Q: What surface does the binder cover on this target, a histidine phosphatase family protein from Alphaproteobacteria?

A: A patch of short helical stretches and loops, with a little strand, where charged and polar side chains mix with aromatic ones. Every structure and binding outcome here is a computational estimate, and none has been measured.

Q: The target sequence is: MNSRPPIYFVRHGETDWNKQGLIQGWIDTPLNERGHFQAREIASLLAALPGISQFDFIVSPLTRAKQTISYILAALDLPDHRVKEDAAVKELGFGIWEGKPFWELKASPVYPADDDGRYAWRPEGGESYADGNERISAWLAGIDRPTVVVAHGAIGRCLIGHVAGLDPASTVGLRTPQGCYCRLQDKNADWFDAQGGAA

The starting minibinder, 78 residues long, is: MTADDLTDADRDVVELWIEYHLSGVESFDADRLEVTLRGPSGRLVTYTIDPSRADGNILDAANEMIDDVPDNQRVYGP

Modelled complex:
């Protein structure tokens, strides 16, 4: 018996804070102009999937994720009630670091030098990747249909790392590009973009 | 601004900025302001940051180069 149906992960479109290198976490920033364009492109890609109108649709409660999935619903001509908001896929909280440039955190002595340490490290007032893995593990247990999930960079790395069985260092080191979706099936993670191929 | 106006510190900041925003960074030539990216297919493409596009901040020019990179290599940090 397969443990899960396929999951189609989408990182929300670009925000101004993405462009500026500012840590967002739970700060509720909206898509910028490029982010809206990216969301339309993703919607077109997903609309080509066979049977997608019958999938489950899950979104982080943060505005940038909700704006992104709205393009997907519009492209499929689906009503808003087809989307379930789920806090389990909300971005990792970065606590006192939210609003600060990422390179300030990277240069800080509190930020572990190696990726194993970074996996377990919890910013003050925030969450670690290990915390995110616990949320995602519990969330995955409830997935019983093909699912589109729109979420974020750090929690997306937790999801991909969990499904693919990656170690902590590999999980922290994952890249989660915007303008793409990732199909998670069995232990495989495959990226797709407007060029039509697995990335 | 021109390439001669850039300090070593400016070049270091540009490198960190590139690594934050892009995946597949194969190399960065700080003297030439050239970034080579390895795409998903394994193909290498080199991009140049044009300092004349800066409005007092070299990161403006870096952002114009980043805007030319395909979305599948734009990652925006963790």
């Amino acid at each position: 018996m397969n443990s899960r149906p396929p999951i189609y992960f989408v990182r929300h479109g670009e925000t101004d804070w993405n462009k500026q290198g500012l840590i967002q976490g739970w700060i509720d920033t909206p898509l910028n102009e490029r982010g809206h364009f990216q969301a339309r492109e993703i919607a077109s890609l997903l609309a080509a999937l066979p049977g997608i109108s019958q999938f489950d649709f899950i979104v982080s409660p943060l505005t940038r994720a909700k704006q992104t999935i709205s393009y997907i619903l519009a492209a499929l001509d689906l009503p808003d009630h087809r989307v379930k908001e789920d806090a389990a896929v909300k971005e990792l909280g970065f606590g006192i670091w939210e609003g600060k440039p990422f390179w300030e955190l990277k240069a800080s002595p509190v930020y572990p030098a190696d990726d194993d340490g970074r996996y377990a490290w919890r910013p003050e007032g925030g969450e670690s990747y290990a915390d995110g893995n616990e949320r995602i593990s519990a969330w995955l247990a409830g997935i019983d249909r093909p699912t589109v999930v729109v979420a974020h960079g750090a929690i997306g790395r937790c999801l991909i790392g969990h499904v693919a069985g990656l170690d902590p260092a590999s999980t922290v080191g994952l890249r989660t590009p915007q303008g793409c979706y990732c199909r998670l099936q069995d232990k495989n993670a495959d990226w797709f973009d407007a060029q039509g191929g697995a990335a | 601004m021109t390439a001669d106006d850039l300090t070593d510190a400016d070049r270091d900041v540009v490198e960190l900025w590139i690594e934050y925003h892009l995946s597949g960074v194969e190399s960065f030539d700080a003297d030439r302001l050239e970034v080579t990216l390895r795409g998903p297919s394994g193909r290498l493409v080199t991009y140049t940051i044009d300092p004349s596009r800066a409005d007092g901040n070299i990161l403006d020019a870096a952002n114009e180069m980043i805007d030319d990179v395909p979305d599948n290599q734009r990652v925006y940090g963790p």

The first step edits a loop near the binder's C-terminus: V75->E. How does it fare?

A: It ranks worse than the start. The edit swaps a small, branched hydrophobic side chain for an acid, but neither sequence has a reliably predicted binding position, so no contacts can explain the difference. The start remains the parent, the best design so far, on which the next edit is made.

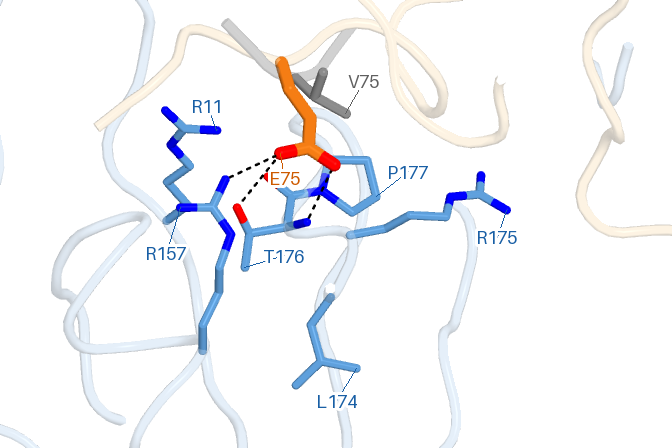
The V75->E edit near the target's R11, R175 and P177, with the old side chain gray, the new one orange and target residues blue. In every panel, a dashed line is a polar contact in that particular model; the text goes by what most predictions agree on, which may be fewer bonds.

Q: And the same substitution one position along, Y76->E?

A: That underperforms the parent in silico. An aromatic ring gives way to a negative charge, and the binder's placement stays uncertain, leaving the cause open. The tyrosine is kept.

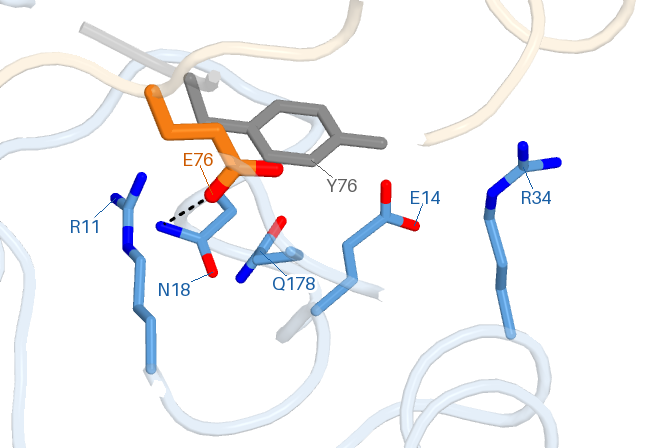
The Y76->E edit beside the target's R11, E14, N18 and Q178.

Q: What about R74->L together with P78->I, in that same tail?

A: The pair is far superior by the score, and the binder now has a well-defined position. Its L74 rests against the target's R34 and Q178, and forms a backbone-to-backbone hydrogen bond with Q178. Its I78 nestles against the target's I23, F94 and F102, while its backbone hydrogen-bonds to R157.

Leucine plausibly removes a repulsion between two arginines, and isoleucine offers those hydrophobic residues a larger, less constrained partner than proline. Since the edits arrive together, neither can take the credit alone. Both enter the new parent.

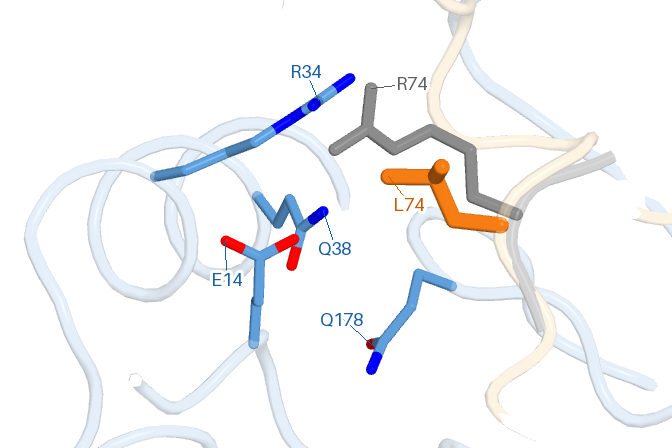
The R74->L edit among the target's E14, R34, Q38 and Q178.

Q: Just upstream, what happens with P70->L and D71->E?

A: They are predicted to be very harmful, and the binder no longer docks convincingly. In the parent, P70 only grazes the target's R34. D71 does much more: it forms a salt bridge with R34, hydrogen-bonds to Q38, and lies against Q38 and Q178. Glutamate keeps the charge but may carry it too far out, while losing proline may loosen the loop. Either could be responsible, and both are dropped.

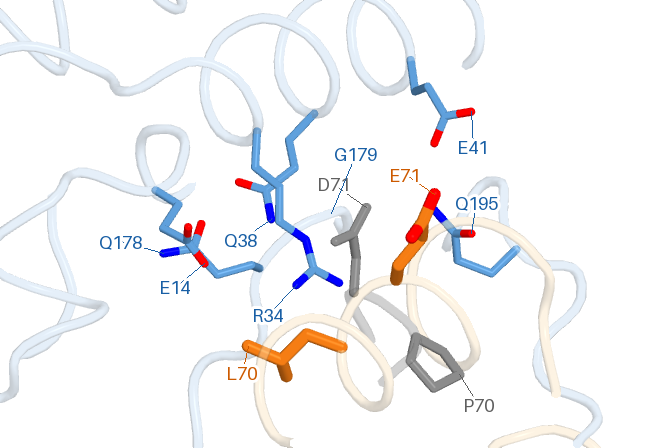
The P70->L and D71->E variant laid onto the parent's pose, near the target's R34, Q38 and Q178.

Q: In the binder's second helix, how does L59->W do?

A: It is inferior by the score. The parent's L59 leans on the target's W103. Tryptophan keeps that contact, also touches the target's Q20 and hydrogen-bonds to its backbone, so the contacts do not explain the decline. The large ring may simply fit less comfortably. Leucine stays.

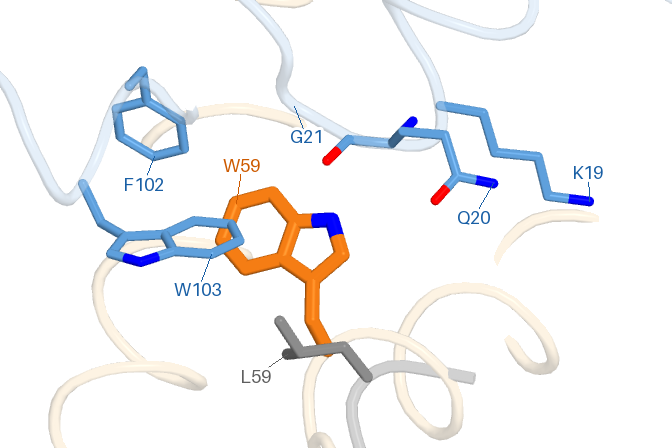
The L59->W edit with the target's Q20 and W103.

Q: One turn along that helix, what does N63->E bring?

A: This edit outperforms the parent in silico. The binder's N63 touches only the target's K19, whereas E63 reaches both K19 and Q20. Elsewhere, the binder's L16 comes into contact with the target's W103. A longer, acidic side chain plausibly suits the neighboring lysine, although no salt bridge appears between them. E63 is carried forward.

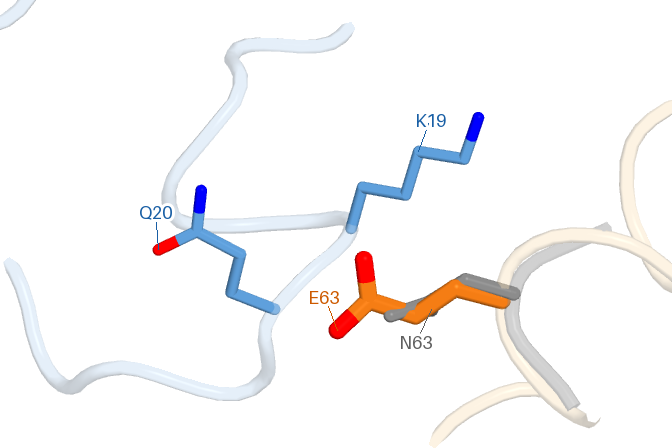
The N63->E edit next to the target's K19 and Q20.

Q: In the binder's first helix, what is the result of W17->F?

A: It is predicted to be beneficial. The binder's W17 lies against the target's F102, and F17 lies against W103 instead. The smaller ring may settle more easily beside that tryptophan, which the binder's V13, L16 and L59 also touch. F17 joins the parent.

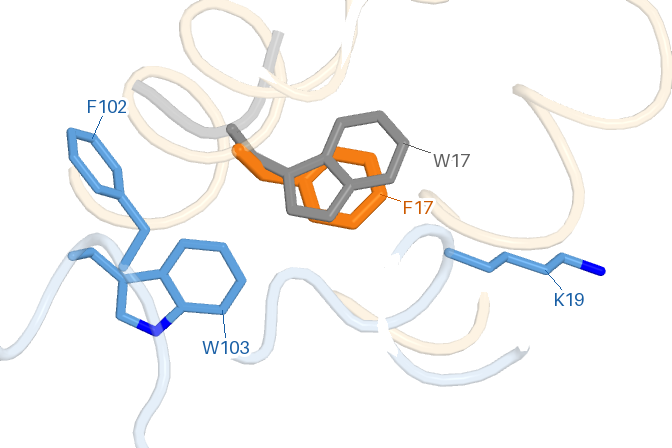
The W17->F edit near the target's F102 and W103.

Q: Back in the tail, how does N72->R compare?

A: The edit is predicted to be neutral. The binder's N72 hydrogen-bonds to the target's D193. Arginine turns this into a salt bridge and adds hydrogen bonds to the backbone of the target's G197 and A198, but the binder's D71 loses its backbone bond with Q178. The new bonds may be too exposed to water to count for much. The parent is unchanged.

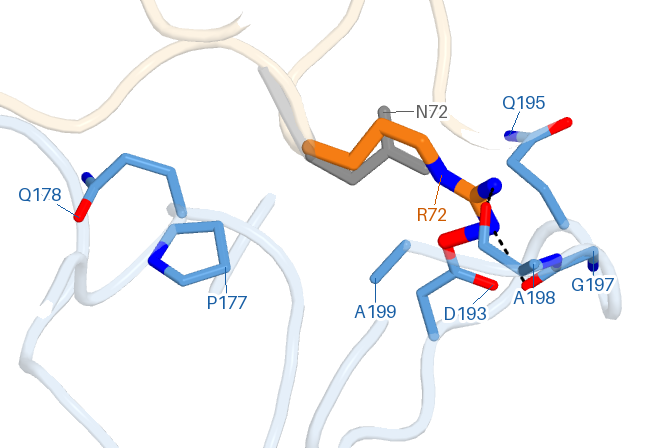
The N72->R edit with the target's D193, G197 and A198.

Q: What does D71->S do on its own?

A: It ranks worse. Serine preserves the hydrogen bond to the target's Q38, the contact with Q38 and Q178, and the backbone bond with Q178, but it cannot keep the salt bridge to R34. The binder's D67 picks up a salt bridge and a backbone hydrogen bond to R34, and its I78 gains a backbone bond to the target's Y129. These apparently fail to replace an acid at position 71, so aspartate is retained.

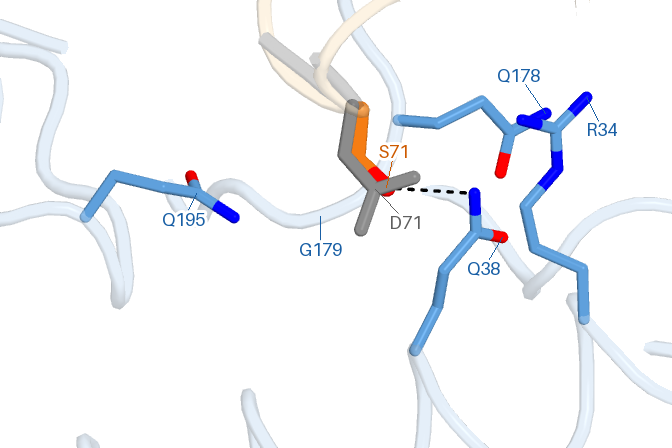
The D71->S edit beside the target's R34, Q38 and Q178.

Q: And replacing two binder tyrosines, with Y20->I and Y76->Q?

A: The variant underperforms badly in silico, and its position on the target becomes uncertain. In the parent, Y20 in the first helix covers the target's G21 and F102. Y76 in the tail lies against the target's E14, N18 and Q178, hydrogen-bonds to E14, and binds R11 through its backbone. Neither replacement offers a broad, flat ring, which may be what these sites need, though the loss cannot be divided between them. Both tyrosines stay.

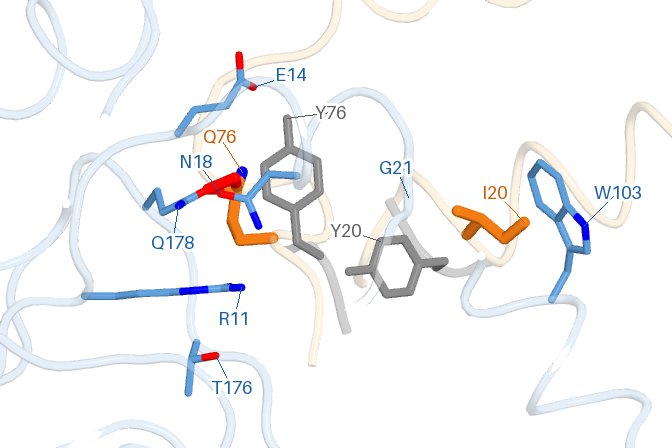
The Y20->I and Y76->Q edits with the target's R11, E14, N18, G21 and Q178.

Q: What if N72->R is combined with V13->I in the first helix?

A: Together they rank about level with the parent. The binder's residue 13 touches the target's W103 as either valine or isoleucine, and R72 again replaces the hydrogen bond to D193 with a salt bridge. Since N72->R alone is also neutral by the score, the extra carbon at 13 seems to matter little. Neither edit is adopted.

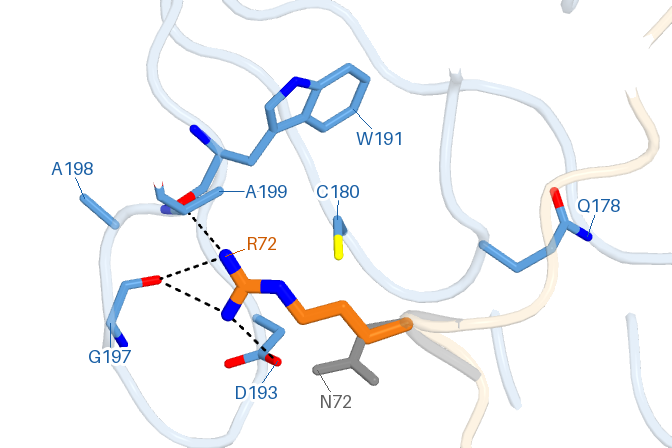
The N72->R edit near the target's Q178, C180 and D193.

Q: How does D71->Q turn out?

A: It is predicted to be strongly deleterious. Glutamine still touches the target's Q38 and finds a hydrogen bond to E41, but gives up the R34 salt bridge, the Q38 hydrogen bond and all contact with Q178. The binder's I66 and V69 also lose backbone bonds to R34, and its L22 loses one to R175, although D67 gains a salt bridge with R34.

Serine removes the charge at a smaller cost, which suggests that length matters too. That would also fit the earlier result for the pair containing glutamate. D71 remains.

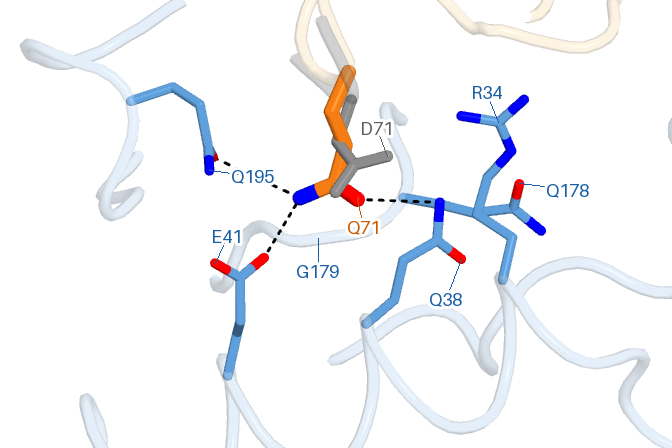
The D71->Q edit among the target's R34, Q38, E41 and Q178.

Q: What follows from L74->N?

A: It ranks far worse, with no dependable placement for the binder. The parent's L74 rests on the target's Q178 and shares a backbone hydrogen bond with it. Asparagine could make the same backbone bond in principle, so the leucine's hydrophobic side chain probably helps hold the tail in place. This single edit shows that position 74 matters in the predictions, and leucine is kept.

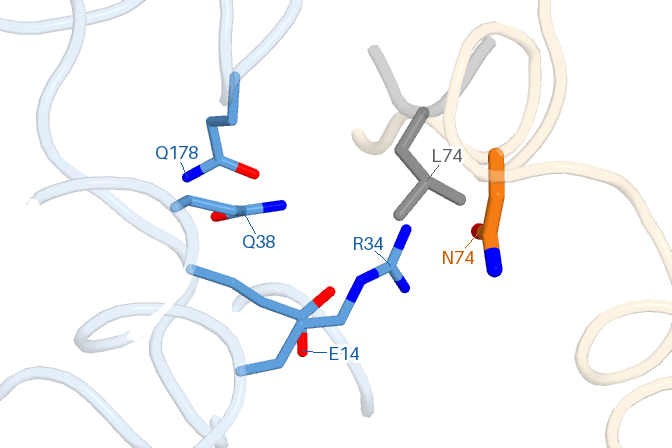
The L74->N edit with the target's R34, Q38 and Q178.

Q: How about the conservative swap L59->I?

A: It is predicted to be harmful. Both side chains touch the target's W103, so the contacts give no reason. Isoleucine branches closer to the backbone and is somewhat less favorable in a helix. Taken with the tryptophan result, this suggests a preference for leucine's particular shape, and L59 stays.

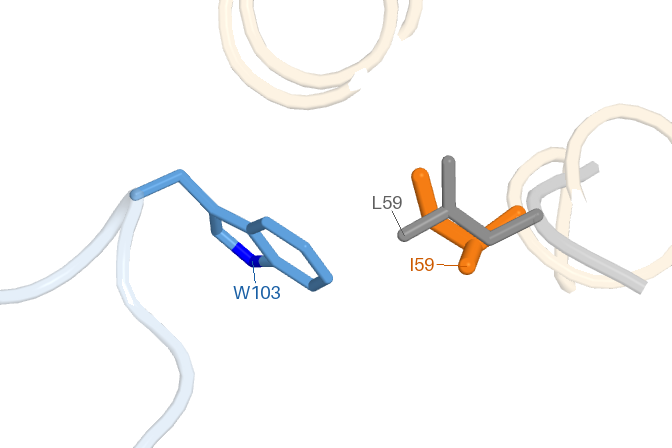
The L59->I edit against the target's W103.

Q: And F17->L paired with E63->Y?

A: That variant is far inferior by the score, and the predicted docking becomes unreliable. It removes the binder's aromatic ring from the target's W103 and puts a bulky, uncharged ring where the acid meets the target's K19 and Q20. Either change could unseat the helices, and neither is carried forward.

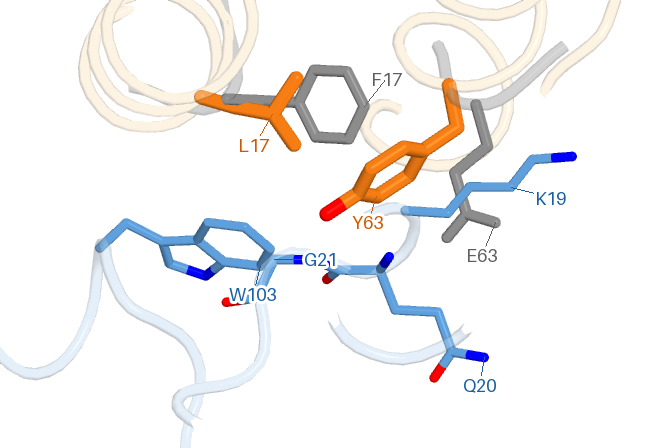
The F17->L and E63->Y edits near the target's K19, Q20 and W103.

Q: Which design comes out best overall?

A: The one carrying R74->L, P78->I, N63->E and W17->F. It ranks far better than the start and has a confidently predicted interface.

Its sequence is: MTADDLTDADRDVVELFIEYHLSGVESFDADRLEVTLRGPSGRLVTYTIDPSRADGNILDAAEEMIDDVPDNQLVYGI

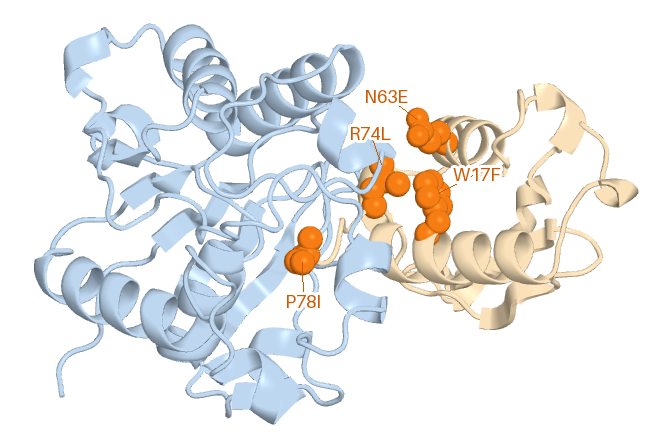
The final complex, with the target pale blue, the binder pale orange and the side chains that differ from the start as orange spheres.

Q: So what does this target want from a binder?

A: The predictions favor a tail that combines backbone hydrogen bonds with well-placed side chains. That means a short acid at binder position 71 for the target's R34 and Q38, leucine at 74 against Q178, and tyrosine at 76 beside E14 and N18. Hydrophobic I78 meets the target's I23, F94 and F102, though its contribution is never isolated.

On the helices, they favor phenylalanine at 17 and leucine at 59 against the target's W103, and glutamate at 63 beside K19 and Q20. The binder's Y20 covers G21 and F102, and its E19 and D67 form salt bridges with the target's K106 and K19, respectively. Positions 13 and 72 tolerate the substitutions tried, without gain.

The predictions disfavor an uncharged or longer side chain at 71, asparagine at 74, tryptophan at 17, tryptophan or isoleucine at 59, and removing both interface tyrosines. They also caution against choosing an edit just because it adds contacts, since fit appears to count for more.